The starting design, a 67-residue minibinder, lay against the bacterial chemotaxis protein CheW mainly through its first and third helices.

Target: MTDSRLISFHVGDCDFAVPLSEIREIVAAVSVTPVPDGRLPLEGLMVYRGGQALPVFSLLGALGRDSESGGSLIVVSELGPAFVGFRVEGIGGVVDGVQGDRLDEYHGELKGRAGAIEGTFESGDRSMIVLSLSAVFQEVVR

Starting design: SLRERILRALENYFEDPYGPDALDDDDFDPESPRAASFPPFRQLSSPAEKRQFFRTFRDFIRFLARQ

A model of the two together, with the target as the first chain:
């Protein structure tokens, strides 16, 4: 994680913080169509801006948790030559001043895919899991 | 692998209604009566949008295949 401003998201019982620079935009989850024989982390396909196909992934599923995703929002990221969406339940806010070398080590259950997780920090009464969406996606396509 | 399962599911989603070479068919007509067999096309109102969806869908599949 470089010196970038973060934005936080609520997903299930987790709060994630990701580089703002990785976020192209956040859109409503409208008509996400399941793919037959698709499996987590792939939730389906959505029509994105101008007719583009947007594959939508479960963020928790990509990190190894076998849980049903919910939420009304899709975080859109440009990953390589493609746009990819991640479904989230809510937006926390922009977080400044987070330094990678001051993060606590992550000890939760997502540890098996810990290559994407940089660490954690406390914000108010919440513990935030710092990760990169590009690193999350690399775990999916590995 | 997870990538291979995702890739196969996406390929089958398009190829089941249209045949095994459909993703490589540059002459595929999204306005043909058969195009309604692909549910995402039912959400689109214009030929240009359907062609854009097909191209970007195929581009993503090709991107996954190269990983």
């Amino acid at each position: 994680m470089t010196d970038s401003r973060l934005i936080s998201f609520h997903v299930g019982d987790c709060d994630f913080a990701v580089p703002l620079s990785e976020i192209r935009e956040i859109v409503a989850a409208v008509s996400v169509t399941p793919v037959p024989d698709g499996r987590l982390p792939l939730e389906g396909l959505m029509v994105y801006r101008g007719g583009q196909a947007l594959p939508v992934f479960s963020l928790l599923g990509a990190l190894g948790r076998d849980s049903e995703s919910g939420g009304s929002l899709i975080v859109v990221s440009e990953l390589g030559p493609a746009f990819v969406g991640f479904r989230v339940e809510g937006i926390g806010g922009v977080v400044d001043g987070v330094q990678g070398d001051r993060l606590d080590e992550y000890h939760g259950e997502l540890k098996g895919r810990a290559g994407a997780i940089e660490g954690t920090f406390e914000s108010g009464d919440r513990s935030m899991i710092v990760l990169s969406l590009s690193a999350v996606f690399q775990e999916v396509v590995r | 692998s997870l990538r291979e399962r995702i890739l196969r599911a996406l390929e089958n989603y398009f190829e089941d209604p249209y045949g095994p070479d459909a993703l490589d068919d540059d002459d595929f007509d999204p306005e043909s009566p058969r195009a309604a067999s692909f549910p995402p096309f039912r959400q689109l109102s214009s030929p240009a949008e359907k062609r854009q969806f097909f191209r970007t869908f195929r581009d993503f599949i090709r991107f996954l295949a190269r990983q």

In helix 1, L2, I6, L10 and Y13 covered a nonpolar stretch including the target's V35, P41, L42 and L45. In helix 3, F53 and T56 hydrogen-bonded to the backbone of the target's G51 and A53, while F60 and F63 rested on its F137. All structures and changes in binding described here were computed, and none was measured.

## Mutant 1: N12→R, Y13→L

With N12→R and Y13→L, predicted binding came out stronger than for the starting design. R12 grazed the target's P36, while the smaller L13 kept target L45 and exchanged V35 and P36 for T33. The binder's R5 also gained a salt bridge to target D37. Both mutations were carried forward, their contributions unresolved.

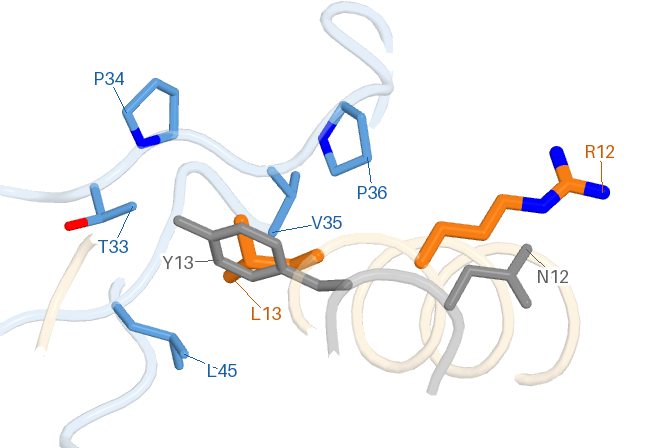
N12→R and Y13→L near target T33, V35, P36 and L45, with old side chains gray, new ones orange and target residues blue. Here and below, any dashes link polar atoms that lie close in one sampled model; a bond that most other predictions lack is treated as absent in the text.

## Mutant 2: A9→L

The A9→L mutant was predicted to bind far more weakly than the best design so far. Leucine kept alanine's contact with target V35 and reached D37, but the binder's L10 and L13 lost contacts. The extra bulk probably disturbed the seating of helix 1.

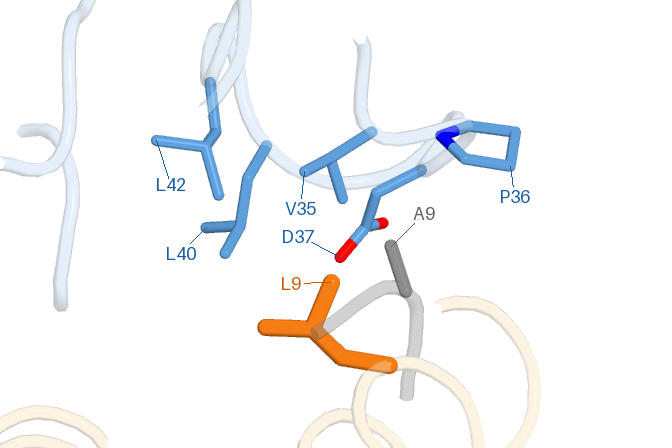
A9→L near target V35, P36 and D37.

## Mutant 3: Q52→R, F63→W

When the binder received Q52→R and F63→W, computed binding improved. R52 still lay against the target's Q52 and added a hydrogen bond to its G50 backbone. Tryptophan's larger ring kept target P81 and F137 and extended to V141. Either could have helped, and both were retained.

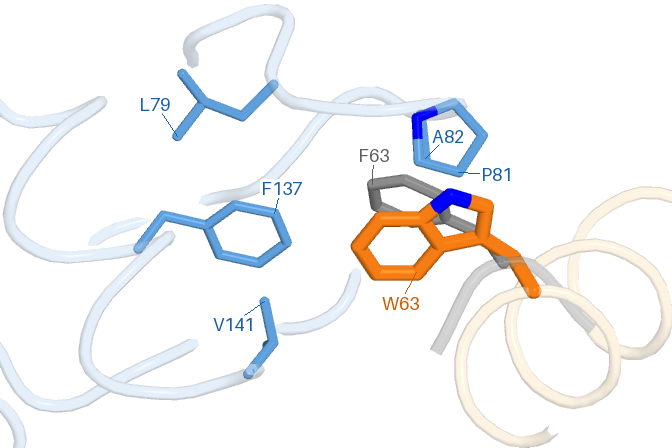
F63→W near target P81, F137 and V141.

## Mutant 4: L2→V, F57→L

Together, L2→V and F57→L were a downgrade to predicted binding. The shorter V2 held target P41 but lost V140. L57 still met target L45, although the binder's F53 no longer did. Either reduction in size might have loosened the packing.

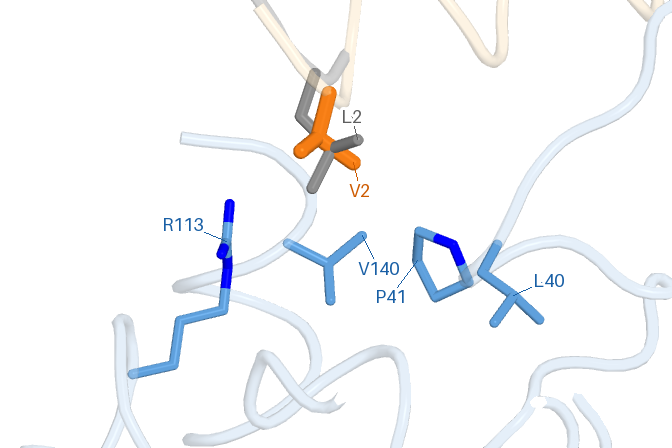
L2→V near target P41 and V140.

## Mutant 5: D16→T

D16→T reduced modelled binding relative to the best design so far. Neither side chain touched the target steadily. Elsewhere, the binder's L13 lost target P36 and W63 shifted from V141 to G80, but the contacts offered no clear cause.

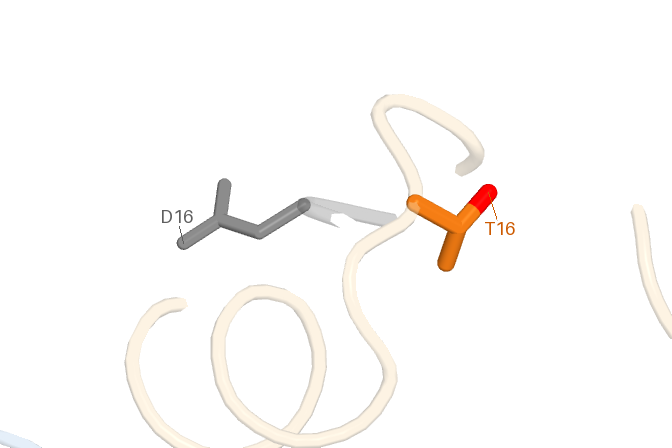
D16→T, with the old binder overlaid on the new pose and no target residue close enough to draw.

## Mutant 6: F57→L

With F57→L alone, predicted binding came out much weaker. Leucine kept target L45 and added A53, yet in helix 1, R5 lost its salt bridge and both R5 and I6 left target L40. The aromatic ring may have supported the way the two helices sat together.

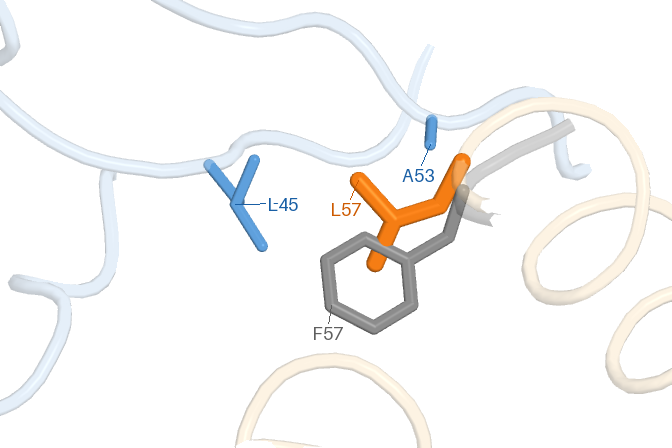
The binder's F57→L near target L45 and A53.

## Mutant 7: R5→T, I6→V

The mutant carrying R5→T and I6→V was a far weaker binder in the predictions. Threonine touched target G38, giving up arginine's salt bridge to D37 and packing on L40. Valine lost target L40 and only grazed L42. Charge pairing and nonpolar cover went together, so either could account for the decline.

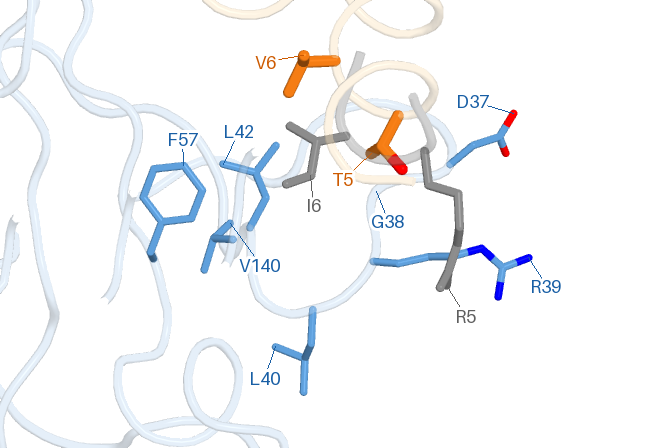
R5→T and I6→V near target D37, G38, L40 and L42.

## Mutant 8: L2→V, D59→A

The mutations L2→V and D59→A left computed binding about the same, and were not kept. V2 again lost target V140, while position 59 had no steady contact before or after. Unless D59→A compensated, this pointed to F57→L as the costly change in mutant 4.

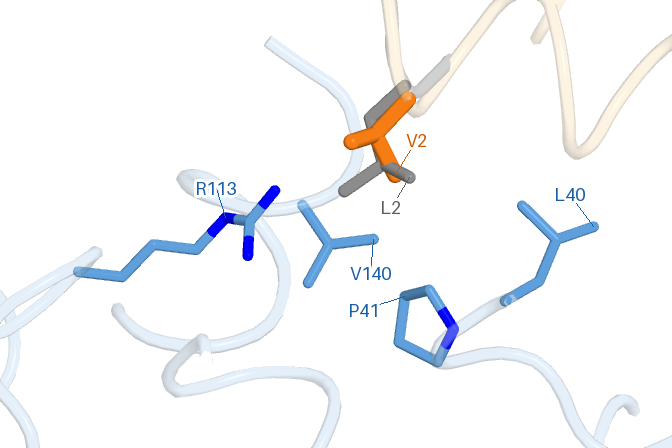
L2→V beside target L40, P41 and V140.

## Mutant 9: R55→E

R55→E was a large downgrade to predicted binding, although neither residue contacted the target steadily. The binder's L13 and E49 lost target P36 and G51, respectively. Reversing the charge may have disturbed the binder's own electrostatics, but the contacts did not establish this.

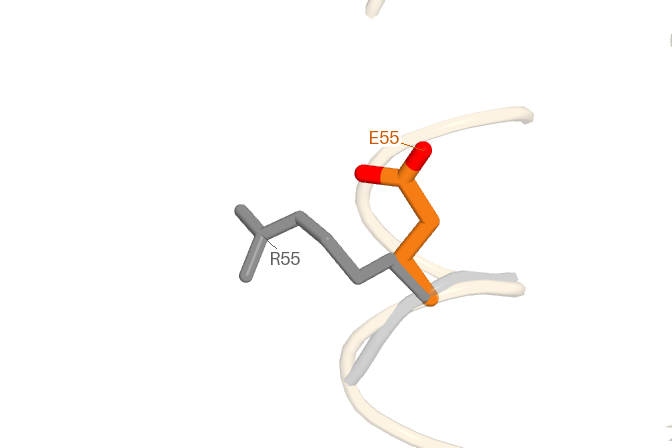
R55→E, with no target residue close enough to draw.

## Mutant 10: Y18→F

Y18→F improved modelled binding and was carried forward. This loop position made no steady target contact with or without its hydroxyl, so the effect was presumably indirect. The binder's A9, T56 and F60 gained target V35, Q52 and A82, respectively, while L10 and L13 shed some packing.

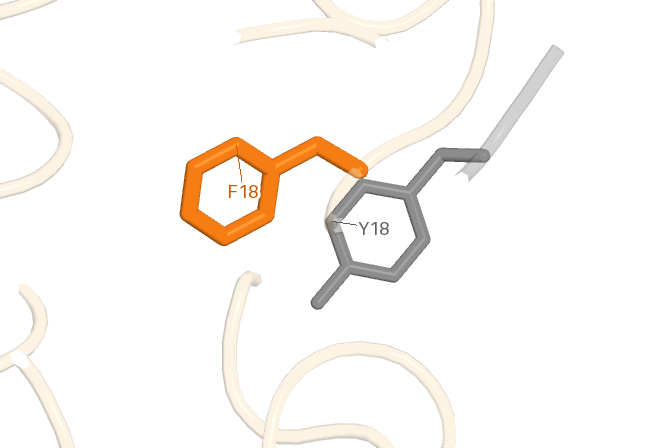
Y18→F, with the old binder overlaid on the new pose and no target residue within drawing range.

## Mutant 11: A9→I

With A9→I, predicted binding came out far weaker than for the best design so far. Isoleucine met target V35 as alanine had, but the binder's I6 lost target L40 and R12 lost P36. As with leucine, the site appeared too tight for a large side chain.

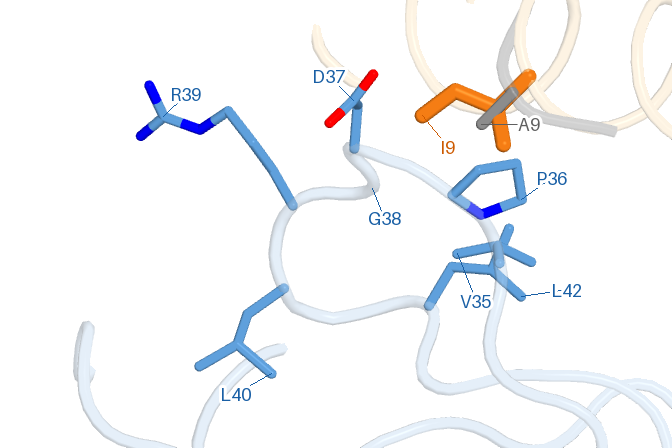
A9→I near target V35, P36 and L40.

## Mutant 12: R3→M, R5→L

The mutant with R3→M and R5→L was expected to bind much more weakly. M3 lost arginine's contact with target V141, and L5 rested on target R39 instead of D37 and L40. The binder's R12 took up a salt bridge to D37, which apparently could not offset these losses.

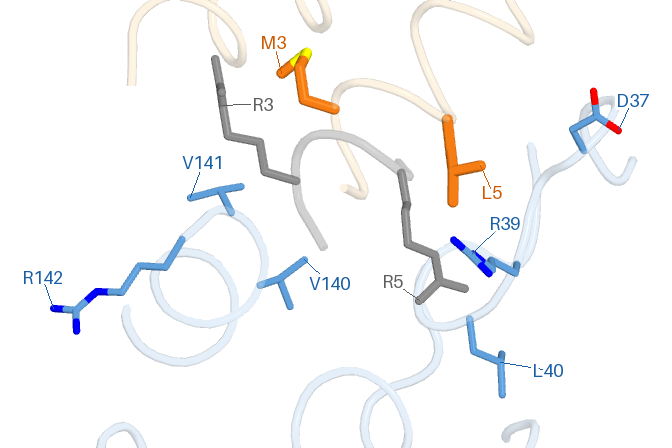
R3→M and R5→L near target D37, R39, L40 and V141.

## Mutant 13: T56→E, F60→L

After T56→E and F60→L, computed binding declined. Glutamate stayed against target Q52 but lacked threonine's hydrogen bond to the A53 backbone. Leucine kept target P55 without reaching A82 or F137 as the ring had. Both losses were plausible causes.

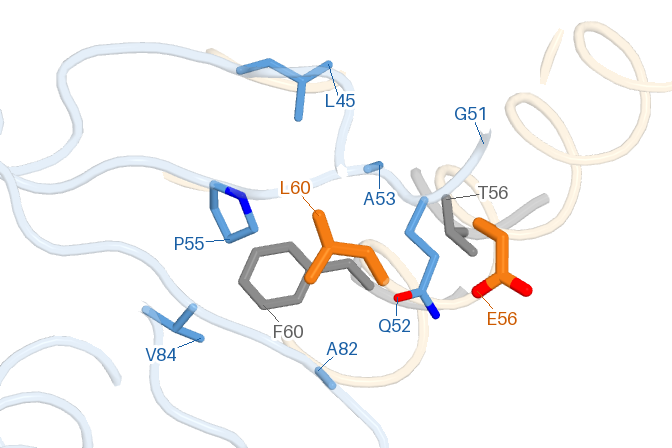
T56→E and F60→L near target Q52, A53, P55 and A82.

## Mutant 14: A9→G, F57→M

A9→G with F57→M was a steep downgrade to predicted binding. Glycine, which lacks alanine's methyl group and tends to destabilize helices, only brushed target V35 and P36. Methionine touched target L45 and A53, as leucine had in mutant 6. The two effects could not be separated.

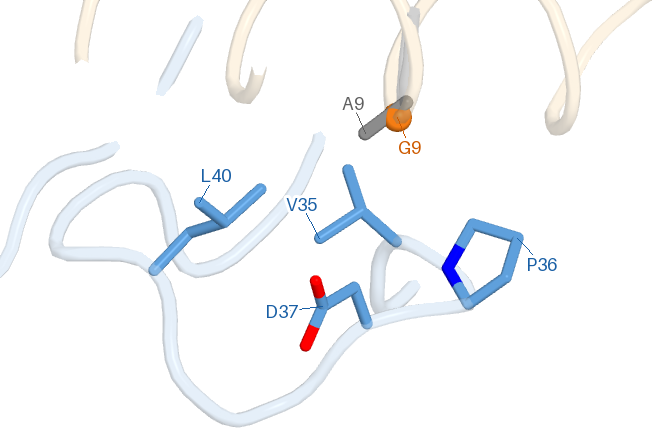
A9→G near target V35 and P36.

## Mutant 15: L10→Y, R52→G

L10→Y and R52→G sharply reduced modelled binding. The bulkier, more polar Y10 lost leucine's hold on target L42. G52 merely grazed target G51, forfeiting the hydrogen bond to G50 and the packing on Q52. Both contact helices thus gave something up.

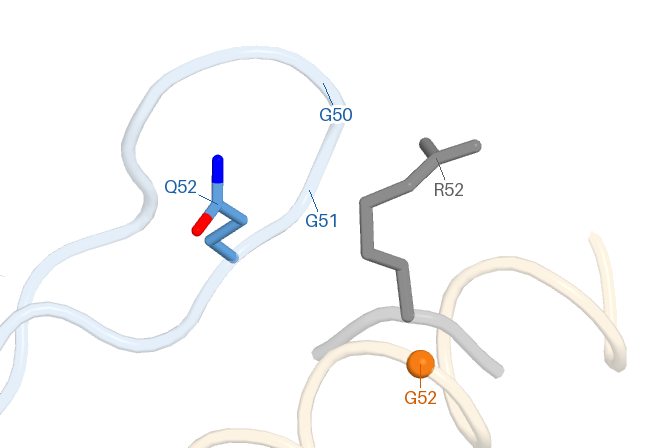
The binder's R52→G near target G50, G51 and Q52.

## Mutant 16: R12→V

With R12→V, predicted binding came out weaker. Valine lay against target P36 just as arginine had, and the other contacts were unchanged, leaving the decline unexplained.

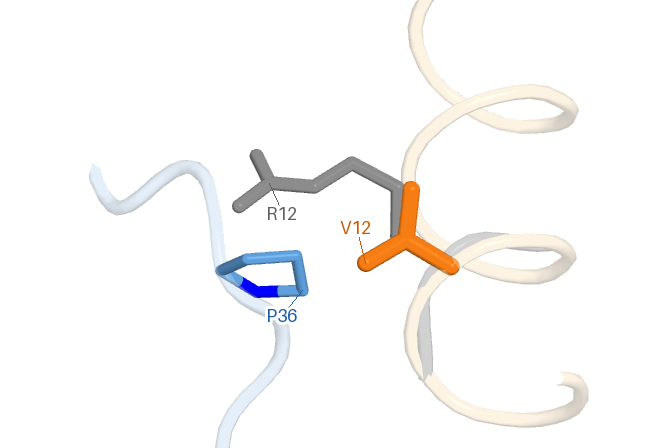
R12→V beside target P36.

## Mutant 17: R52→N, F57→T

The mutant bearing R52→N and F57→T was predicted to be a far weaker binder. Asparagine preserved the hydrogen bond to target G50 but lost Q52. The small, polar T57 scarcely reached target L45 and A53. Given mutant 6, removing the ring was a likely contributor.

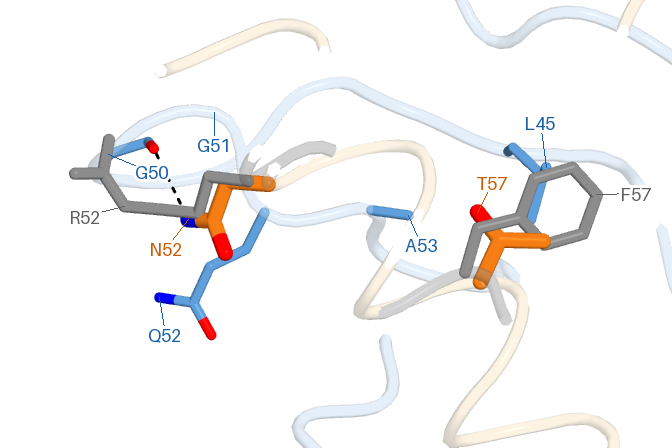
The binder's R52→N and F57→T near target L45, G50, Q52 and A53.

## Mutant 18: R12→I

R12→I brought no appreciable change in computed binding and was not adopted. Isoleucine also packed on target P36, so a positive charge seemed dispensable here. Its greater length might explain why it fared better than valine.

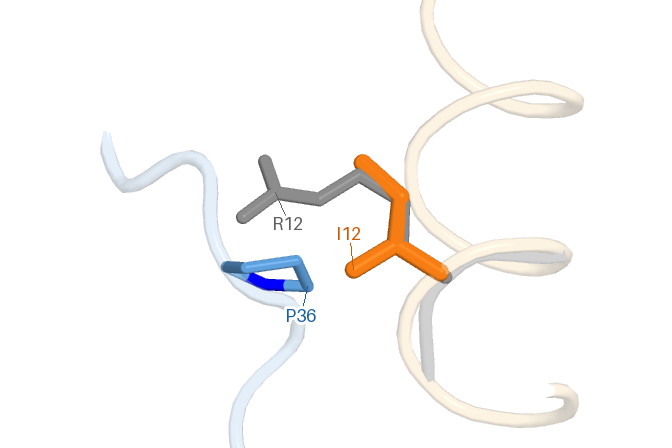
R12→I beside target P36.

## The final design

The best design overall was mutant 10, which carried N12→R, Y13→L, Y18→F, Q52→R and F63→W. Its interface was modelled with confidence, and it was predicted to bind far better than the start.

Final design: SLRERILRALERLFEDPFGPDALDDDDFDPESPRAASFPPFRQLSSPAEKRRFFRTFRDFIRWLARQ

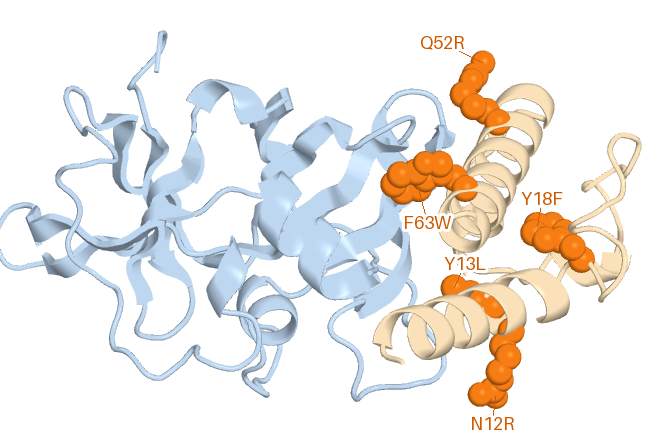
The final complex, with the target pale blue, the binder pale orange and side chains differing from the start as orange spheres.

Along helix 1, the predictions favored aliphatic residues at binder positions 6, 10 and 13, covering target L40, L42, V35 and L45. They also favored arginine at 5, paired with target D37, and alanine at 9, against V35. Position 12, over target P36, accepted arginine or isoleucine.

Along helix 3, they favored aromatic rings: F53 and F57 on target L45, F60 across P55, A82 and F137, and W63 on P81 and F137. At the edge of this patch, R52 and T56 supplied hydrogen bonds to the target backbone. Several of these preferences rested on paired mutations and were correspondingly less certain.

The clearest things to avoid were bulk at binder position 9 and loss of the ring at 57. Away from the interface, the predictions favored keeping D16 and R55 and placing phenylalanine at 18, so even positions without target contacts could not be treated as free to change.